Q: How does a binder grip exposed hydrophobic side chains when charged residues lie all around them? That is the problem at this site on an archaeal protein adenylyltransferase.

The target: MELSKEEIIKTLEKHRSYLHSCGLRSISLFGSFASGDFSRKSDIDFLVEFQEGRGLFRDTTNVKEFLEKLFDRRIDIVKPTLIRDELKSDILEGKRYEAKI

The starting minibinder: NRLLKLSKDERFRIIKEEFIENLREAREDLREAFRKARNEAEREKAKRKFRRNFRDFLRQFFRENKDLDDEERKEIRKILKKFMKELKKILQ

A model of the two together, with the target as the first chain:
């Protein structure tokens, strides 16, 4: 399986109905896979927003497990709702690619 | 962002309330997995899966909240310690 940023985004969009069922409102690729600076063992980093009333332990676990199985790789999920200003700048100002879901 | 203008204390209160809600959900998720397990092998798989997922949750929580001060971290760890005692009873 090719793990380019384009293929990752395409795959996410292919599964939009399931991702919505897990409570996702949005999902974006960031980190090493977005920049192209990844290795065989790099985690895939996703920035996610959940629908109102969703996104607690079960929803987050379901999304993470699904994506780990889908990409056969460790997944890091970041939810920005409580990120302090300095951390927000580091994550949100970098290169990001949003999947249309 | 609706959190940009909140005081430090109000921001922590929201973080703490969300942490507690996540713990409650994790406990229910474990209890449900144990109710579905039909033998000791399935029970052990449920334990391993839960421990991995809960460890990942804690790692993410502290990563997202690494600006908490010492007193705030102490309060979160006190809540977690109480929860861990409860989990040990469930996991027996």
């Amino acid at each position: 399986m090719e793990l380019s940023k384009e293929e990752i985004i395409k795959t996410l969009e292919k599964h939009r109905s399931y991702l919505h069922s897990c409570g996702l409102r949005s999902i974006s690729l960031f980190g090493s896979f977005a920049s192209g600076d990844f290795s065989r063992k790099s985690d895939i980093d996703f920035l996610v927003e959940f629908q109102e009333g969703r996104g607690l332990f079960r929803d987050t676990t379901n999304v993470k497990e699904f994506l780990e199985k889908l990409f056969d790789r460790r997944i890091d999920i970041v939810k920005p709702t409580l990120i302090r200003d300095e951390l927000k700048s580091d994550i949100l100002e970098g290169k990001r690619y949003e999947a249309k879901i | 962002n609706r959190l940009l203008k909140l005081s430090k204390d109000e921001r922590f209160r929201i973080i703490k309330e969300e942490f507690i809600e996540n713990l409650r959900e994790a406990r229910e998720d474990l209890r449900e997995a144990f109710r579905k397990a039909r033998n000791e092998a399935e029970r052990e798989k449920a334990k391993r899966k839960f421990r991995r997922n809960f460890r990942d949750f804690l790692r993410q929580f502290f990563r997202e909240n690494k600006d908490l001060d010492d007193e705030e971290r102490k309060e979160i760890r006190k809540i977690l310690k109480k929860f861990m005692k409860e989990l040990k009873k469930i996991l027996q």

A: It has to cover the greasy surface while accommodating the charges. All structures and binding changes here are computed, not measured. Residues are the binder's unless marked as the target's, and each variant is compared with the reference, the best design so far.

Q: Take Leu4Glu, Asp29Glu, Lys45Glu and Ile90Leu, where Asp29 forms a salt bridge with target Arg58. Does this variant bind less well than the start?

A: No, it is predicted to bind about as well, and the start remains the reference. Glu29 trades the bridge for packing on target Phe57, perhaps an even exchange. Glu4 nears target Asp85, while positions 45 and 90 make no lasting contact.

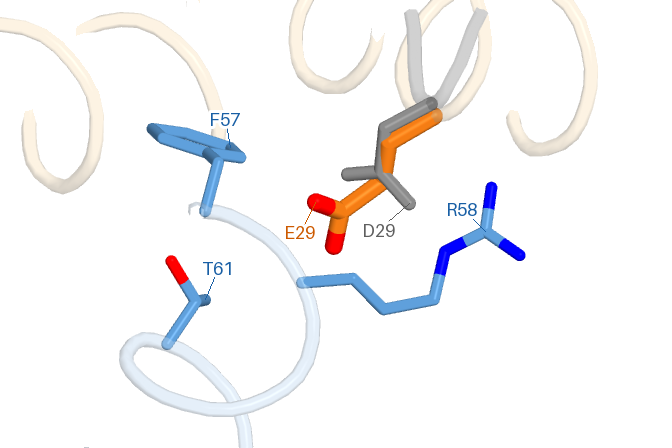
Asp29Glu beside target Phe57, Arg58 and Thr61, with the old side chain gray, the new orange and the target blue. The close-ups each come from a single predicted structure, whose polar contacts are dashed; a bond that most other predictions lack is treated as absent in the text.

Q: Asp56 and Arg63 pair with target Lys64 and Asp76. Does a variant with Glu18Tyr, Asp56Leu, Phe57Ile and Arg63Asn bind more tightly?

A: No; predicted binding is far weaker. Tyr18, Leu56 and Ile57 all find packing, but both salt bridges vanish, as does Asp67's with target Arg84. The packing probably cannot repay those losses.

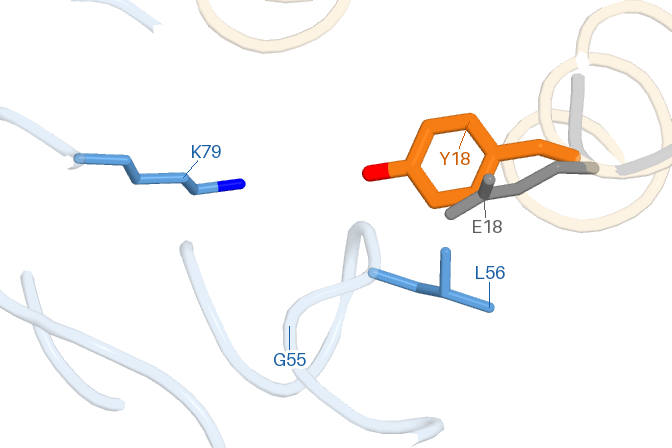
Glu18Tyr near target Gly55, Leu56 and Lys79, with the old binder overlaid on the new pose.

Q: Ile14 rests on target Leu82, Ala26 on target Phe57, and Glu32 pairs with target Arg58. Would Ile14Trp, Ala26Met, Glu32Asp and Phe50Tyr improve the binder?

A: Probably not; it looks far worse, and no reliable complex is predicted. The three larger side chains may crowd the interface.

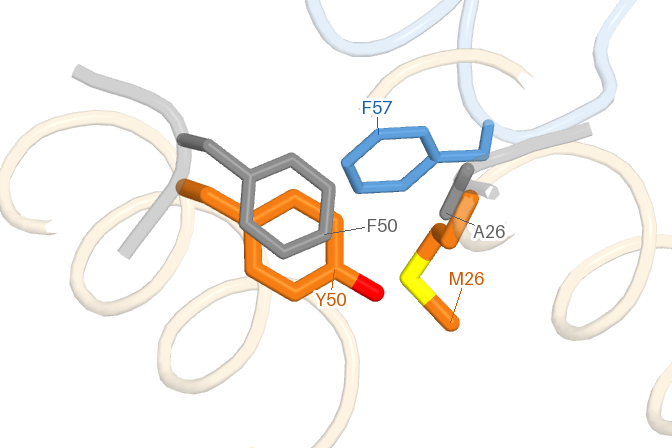
Ala26Met and Phe50Tyr around target Phe57.

Q: Asp67 bridges to target Arg84. Say whether Glu28Arg, Phe54Asn, Lys66Ile and Asp67Ser raise binding.

A: They don't; they lower it in the prediction. Ser67 lies against target Glu86 instead, and Gln60 loses its hydrogen bond to the backbone of target Ile77. Those lost polar links may outweigh gains elsewhere.

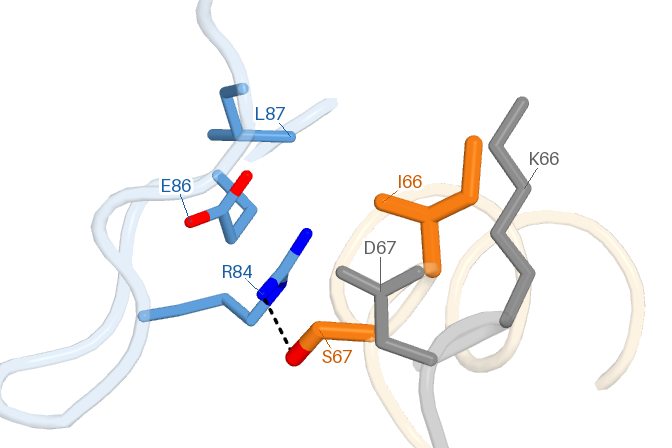
Asp67Ser and Lys66Ile near target Arg84, Glu86 and Leu87.

Q: Ala26 touches target Phe57, and Asp56 pairs with target Lys64. How's binding affected by Asn1Ser, Ala26Met and Asp56Glu?

A: Negatively, by prediction. The binder shifts, Met26 loses steady contact, and Glu56 leaves the lysine for target Phe57. Methionine may be too long for alanine's place, though no change is isolated.

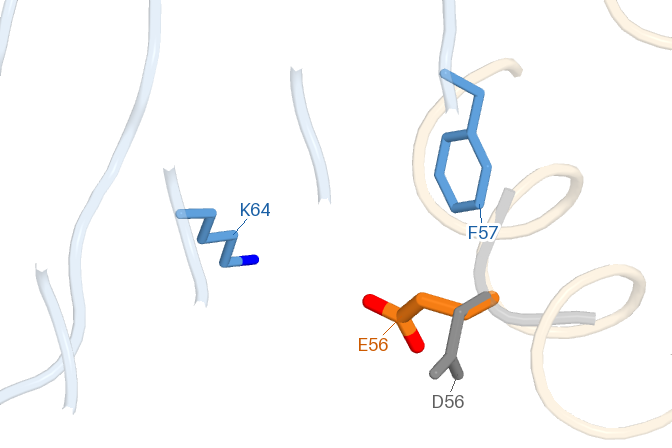
Asp56Glu with target Phe57 and Lys64, the old binder overlaid on the new pose.

Q: Asn53 touches target Thr61 and hydrogen-bonds to target Glu65. With Lys16Arg, Glu25Gln, Asn53His and Arg59Lys, does the variant bind less well?

A: No, it is predicted to bind better and becomes the reference. His53 keeps both contacts and also packs against target Phe57, Lys64 and Glu65. Gln25 preserves glutamate's hydrogen bonds to the backbone of target Phe57 and Arg58, and positions 16 and 59 stay clear. Histidine is the likeliest contributor, since its ring adds surface while still hydrogen-bonding.

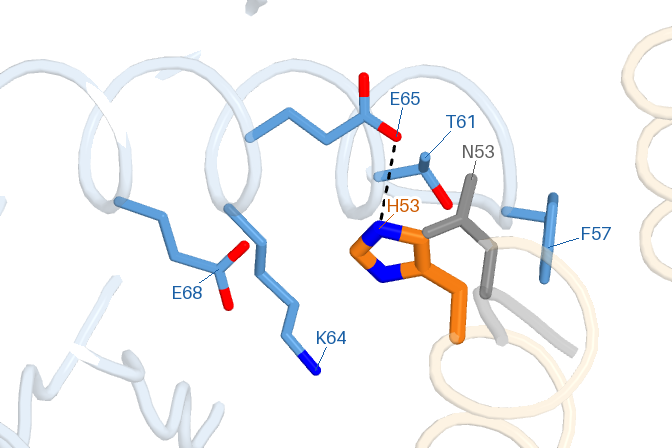
Asn53His among target Phe57, Thr61, Lys64, Glu65 and Glu68.

Q: Gln25 holds that backbone, while Asp29 and Asp67 pair with target Arg58 and Arg84. Do Gln25Arg, Asp29Val, Glu64Asn and Asp67Pro give tighter binding?

A: No; computed binding is much weaker, with no dependable placement. Removing three acids and adding an arginine plausibly suits this arginine-bearing surface poorly.

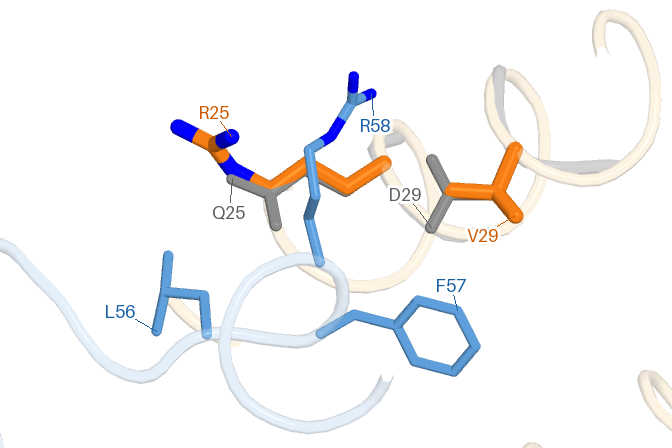
Gln25Arg and Asp29Val by target Leu56, Phe57 and Arg58, overlaid on the reference pose.

Q: Glu64 leans on target Leu82, and Phe50 and Phe54 graze target Phe57. Would Glu32Trp, Phe50Pro, Phe54Tyr and Glu64Asp help?

A: Probably not; the variant looks far worse, and its predicted position is uncertain. Proline may disrupt the second helix, which supplies much of the interface.

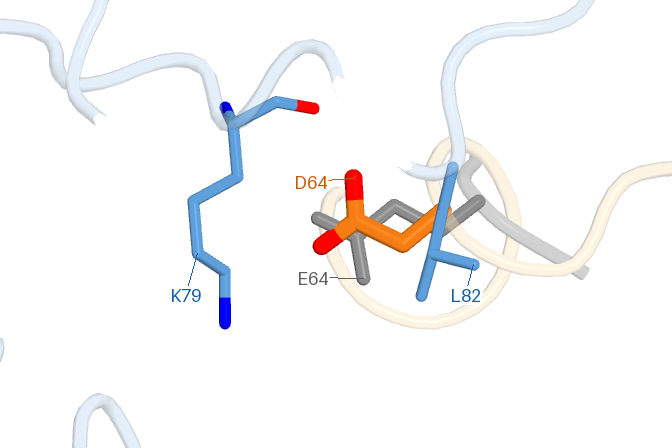
Glu64Asp near target Lys79 and Leu82, overlaid on the reference pose.

Q: The binder's Ala26 and Phe57 both meet the target's Phe57. Say whether Ala26Val, Phe57Met and Glu64Tyr raise binding.

A: They don't; modelled binding falls. Val26 and Met57 still reach that ring, but Asn22 no longer packs against it, and position 64 moves from target Leu82 to target Val78 and Ile83. The contacts don't clearly explain the decline.

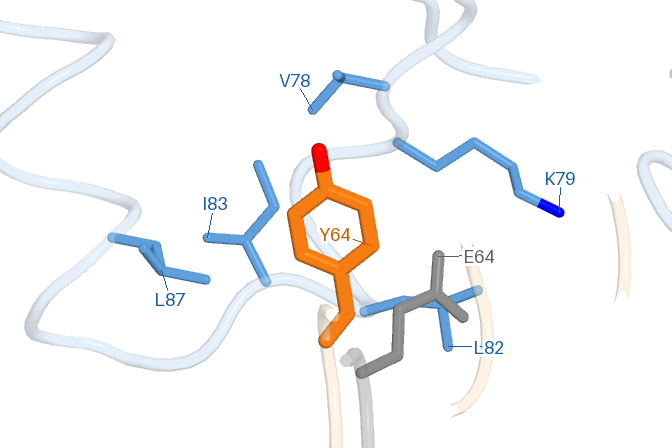
Glu64Tyr among target Val78, Lys79, Leu82, Ile83 and Leu87.

Q: Asp29 contacts target Phe57 and Arg58, whereas Lys49, Gln60 and Arg63 now only brush the target. How's binding affected by Asp29Trp, Lys49Arg, Gln60Asp and Arg63Phe?

A: Positively, the prediction says, and all four carry forward. In a shifted pose, Trp29 covers target Phe57 and Thr61, and Arg49 bridges to target Glu65. Asp60 and Phe63 meet target Leu82, with Phe63 also against target Arg84. Burying more nonpolar surface probably outweighs the bridges lost at positions 29 and 67.

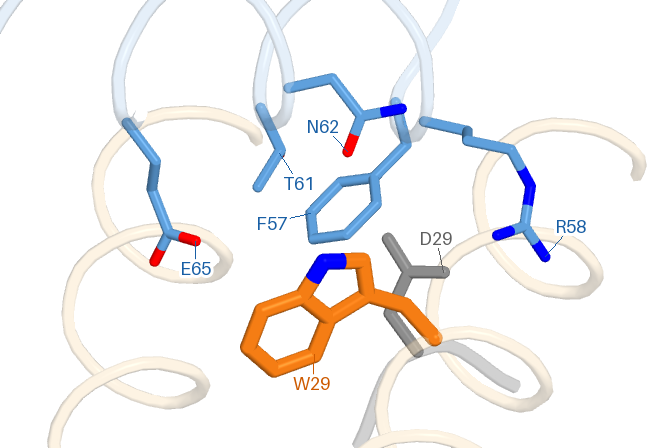
Asp29Trp with target Phe57, Arg58, Thr61, Asn62 and Glu65.

Q: Next come Asp9Glu, Ile20Leu, Phe63Leu and Asn65Tyr. Of these positions, only 63 touches the target, at its Leu82 and Arg84. Does this variant bind less well?

A: No, about as well by prediction, so the reference stays. Leu63 keeps both contacts, suggesting that this spot needs hydrophobic bulk but not necessarily a ring.

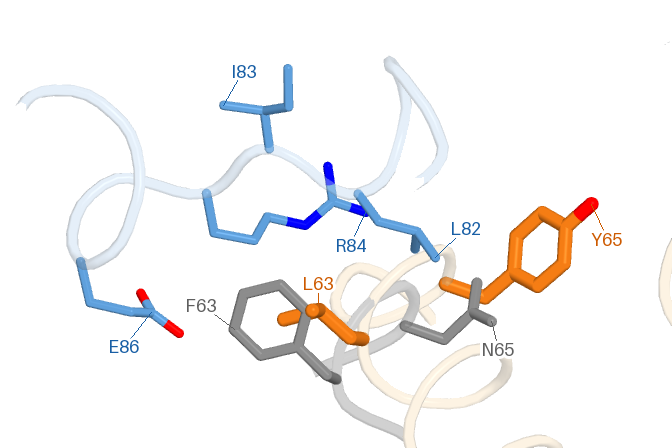
Phe63Leu and Asn65Tyr near target Leu82, Ile83, Arg84 and Glu86.

Q: Glu21 touches target Leu56, and Glu64 hydrogen-bonds to target Thr81. Do Glu21Gln, Phe54Tyr, Phe63Leu and Glu64Ile tighten binding?

A: No; expected binding is far weaker, without a trustworthy pose. Leu63 is tolerated in the previous variant, so suspicion falls on the others. Isoleucine's side chain cannot hydrogen-bond, and Tyr54's hydroxyl may fit poorly.

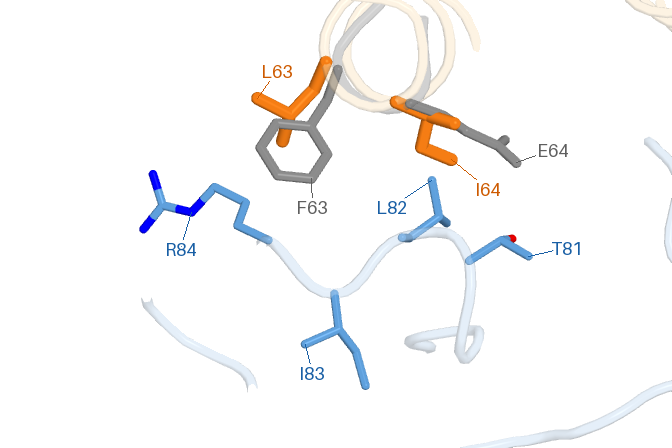
Phe63Leu and Glu64Ile by target Thr81, Leu82, Ile83 and Arg84, overlaid on the reference pose.

Q: Asp56 pairs with target Lys64, while Lys5 and Asn65 have no stable target partner. Would Lys5Gly, Asp56Arg and Asn65Tyr make a better binder?

A: Probably, yes; predicted binding improves, making this the reference. Arg56 bridges to target Asp76 and hydrogen-bonds to the backbone of target Ile77. Its reach apparently compensates for nearing the positive target Lys64 and Arg84. Gly5 and Tyr65 stay off the target, so arginine is the likely, though unisolated, cause.

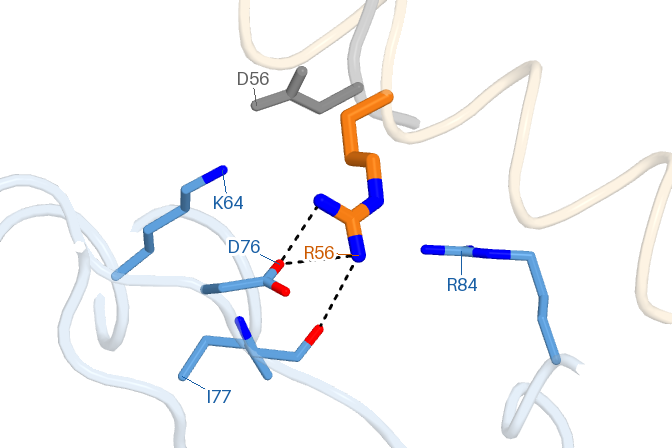
Asp56Arg among target Lys64, Asp76, Ile77 and Arg84.

Q: Arg52 pairs with target Glu68, and the binder's His53, Phe54 and Phe57 surround the target's Phe57. Say whether Arg52Met, His53Asn, Phe54His and Phe57Glu raise binding.

A: They don't; predicted binding drops sharply, and no convincing complex emerges. Polar and charged groups probably make a poor lining around a phenyl ring.

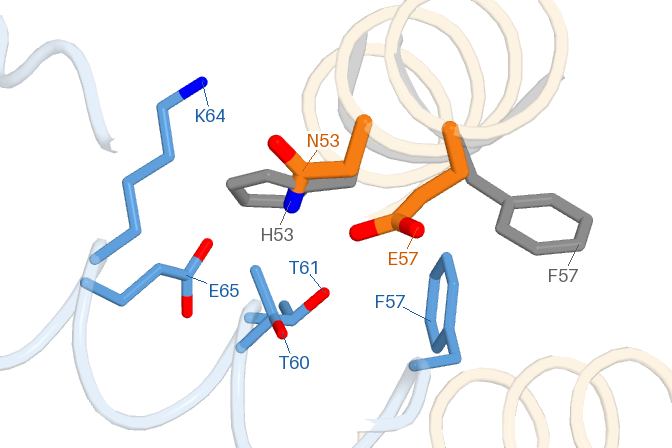
His53Asn and Phe57Glu near target Phe57, Thr61, Lys64 and Glu65, overlaid on the reference pose.

Q: How's binding affected by Ala26Arg, Arg52Ala and Glu64Gln, at positions contacting target Phe57, Glu68 and Thr81 respectively?

A: Very negatively in the model, which cannot place the binder reliably. Arginine probably overfills alanine's space, and Ala52 cannot form a salt bridge.

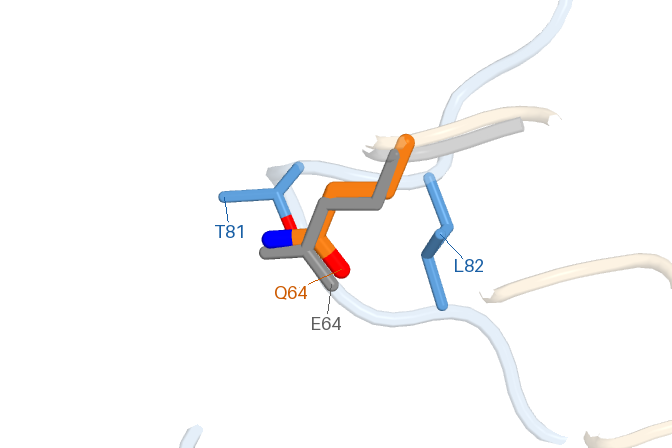
Glu64Gln beside target Thr81 and Leu82, overlaid on the reference pose.

Q: Gln25 grips the target backbone, Trp29 covers target Phe57, and Arg49 pairs with target Glu65. Does a variant with Glu18His, Gln25Arg, Trp29Phe and Arg49His bind less well?

A: Yes, far less well by prediction, with its pose unresolved. Arg25 may repel target Arg58, while the smaller Phe29 and His49 may fall short of their partners.

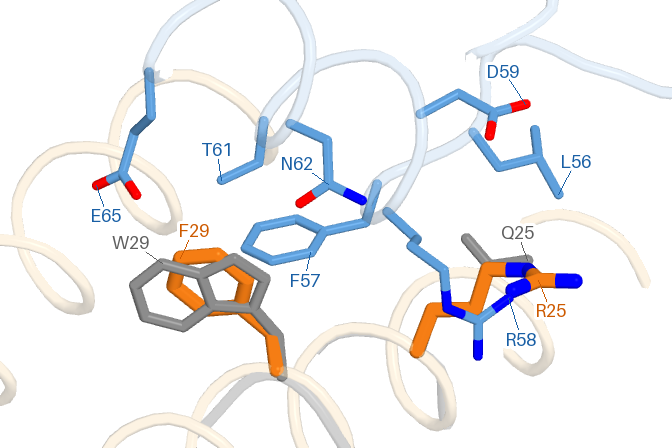
Gln25Arg and Trp29Phe near target Leu56, Phe57, Arg58, Thr61 and Glu65, overlaid on the reference pose.

Q: Phe50 and His53 both press on target Phe57. Do Glu21Val, Phe50Leu, His53Asn and Phe63Leu give tighter binding?

A: No; computed binding is much weaker, with no credible arrangement. Removing two rings from around that phenylalanine is a plausible cause.

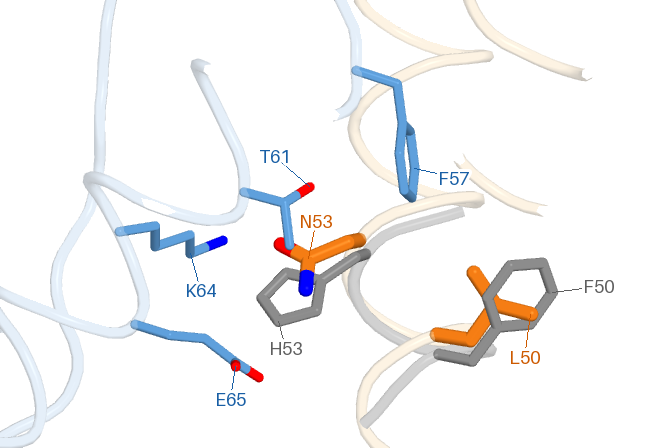
His53Asn and Phe50Leu by target Phe57, Thr61, Lys64 and Glu65, overlaid on the reference pose.

Q: Which design comes out best?

A: The one carrying Lys5Gly, Lys16Arg, Glu25Gln, Asp29Trp, Lys49Arg, Asn53His, Asp56Arg, Arg59Lys, Gln60Asp, Arg63Phe and Asn65Tyr. It is predicted to bind far better than the start, through a confidently modelled interface.

Its sequence: NRLLGLSKDERFRIIREEFIENLRQAREWLREAFRKARNEAEREKAKRRFRRHFRRFLKDFFFEYKDLDDEERKEIRKILKKFMKELKKILQ

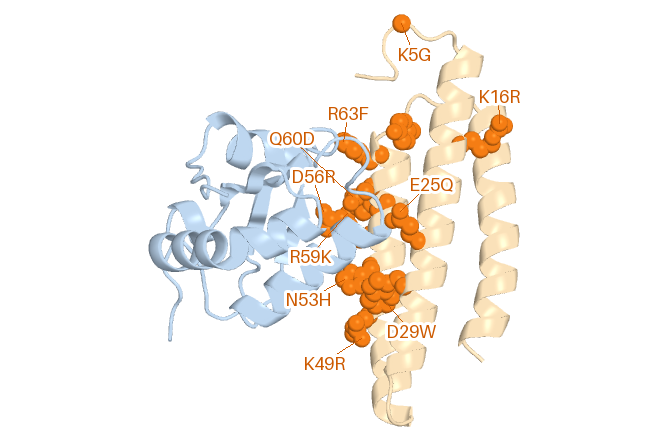
The final complex, target pale blue and binder pale orange, with side chains that differ from the start as orange spheres.

Q: What does this target want from a binder?

A: The predictions favor enclosing target Phe57 with a small Ala26 and the rings of the binder's Trp29, Phe50, His53, Phe54 and Phe57, while the amides of Asn22 and Gln25 hold the target backbone there. Near target Leu82, they favor phenylalanine or leucine at position 63, with Glu64 hydrogen-bonding to target Thr81. Around these patches, Arg49, Arg52 and Arg56 reach target Glu65, Glu68 and Asp76, and Asp60 pairs with target Arg84.

Because the changes come in groups, individual warnings are inferences. Still, the predictions argue against bulk at position 26, arginine at 25, proline within the second helix, and stripping the rings from around target Phe57.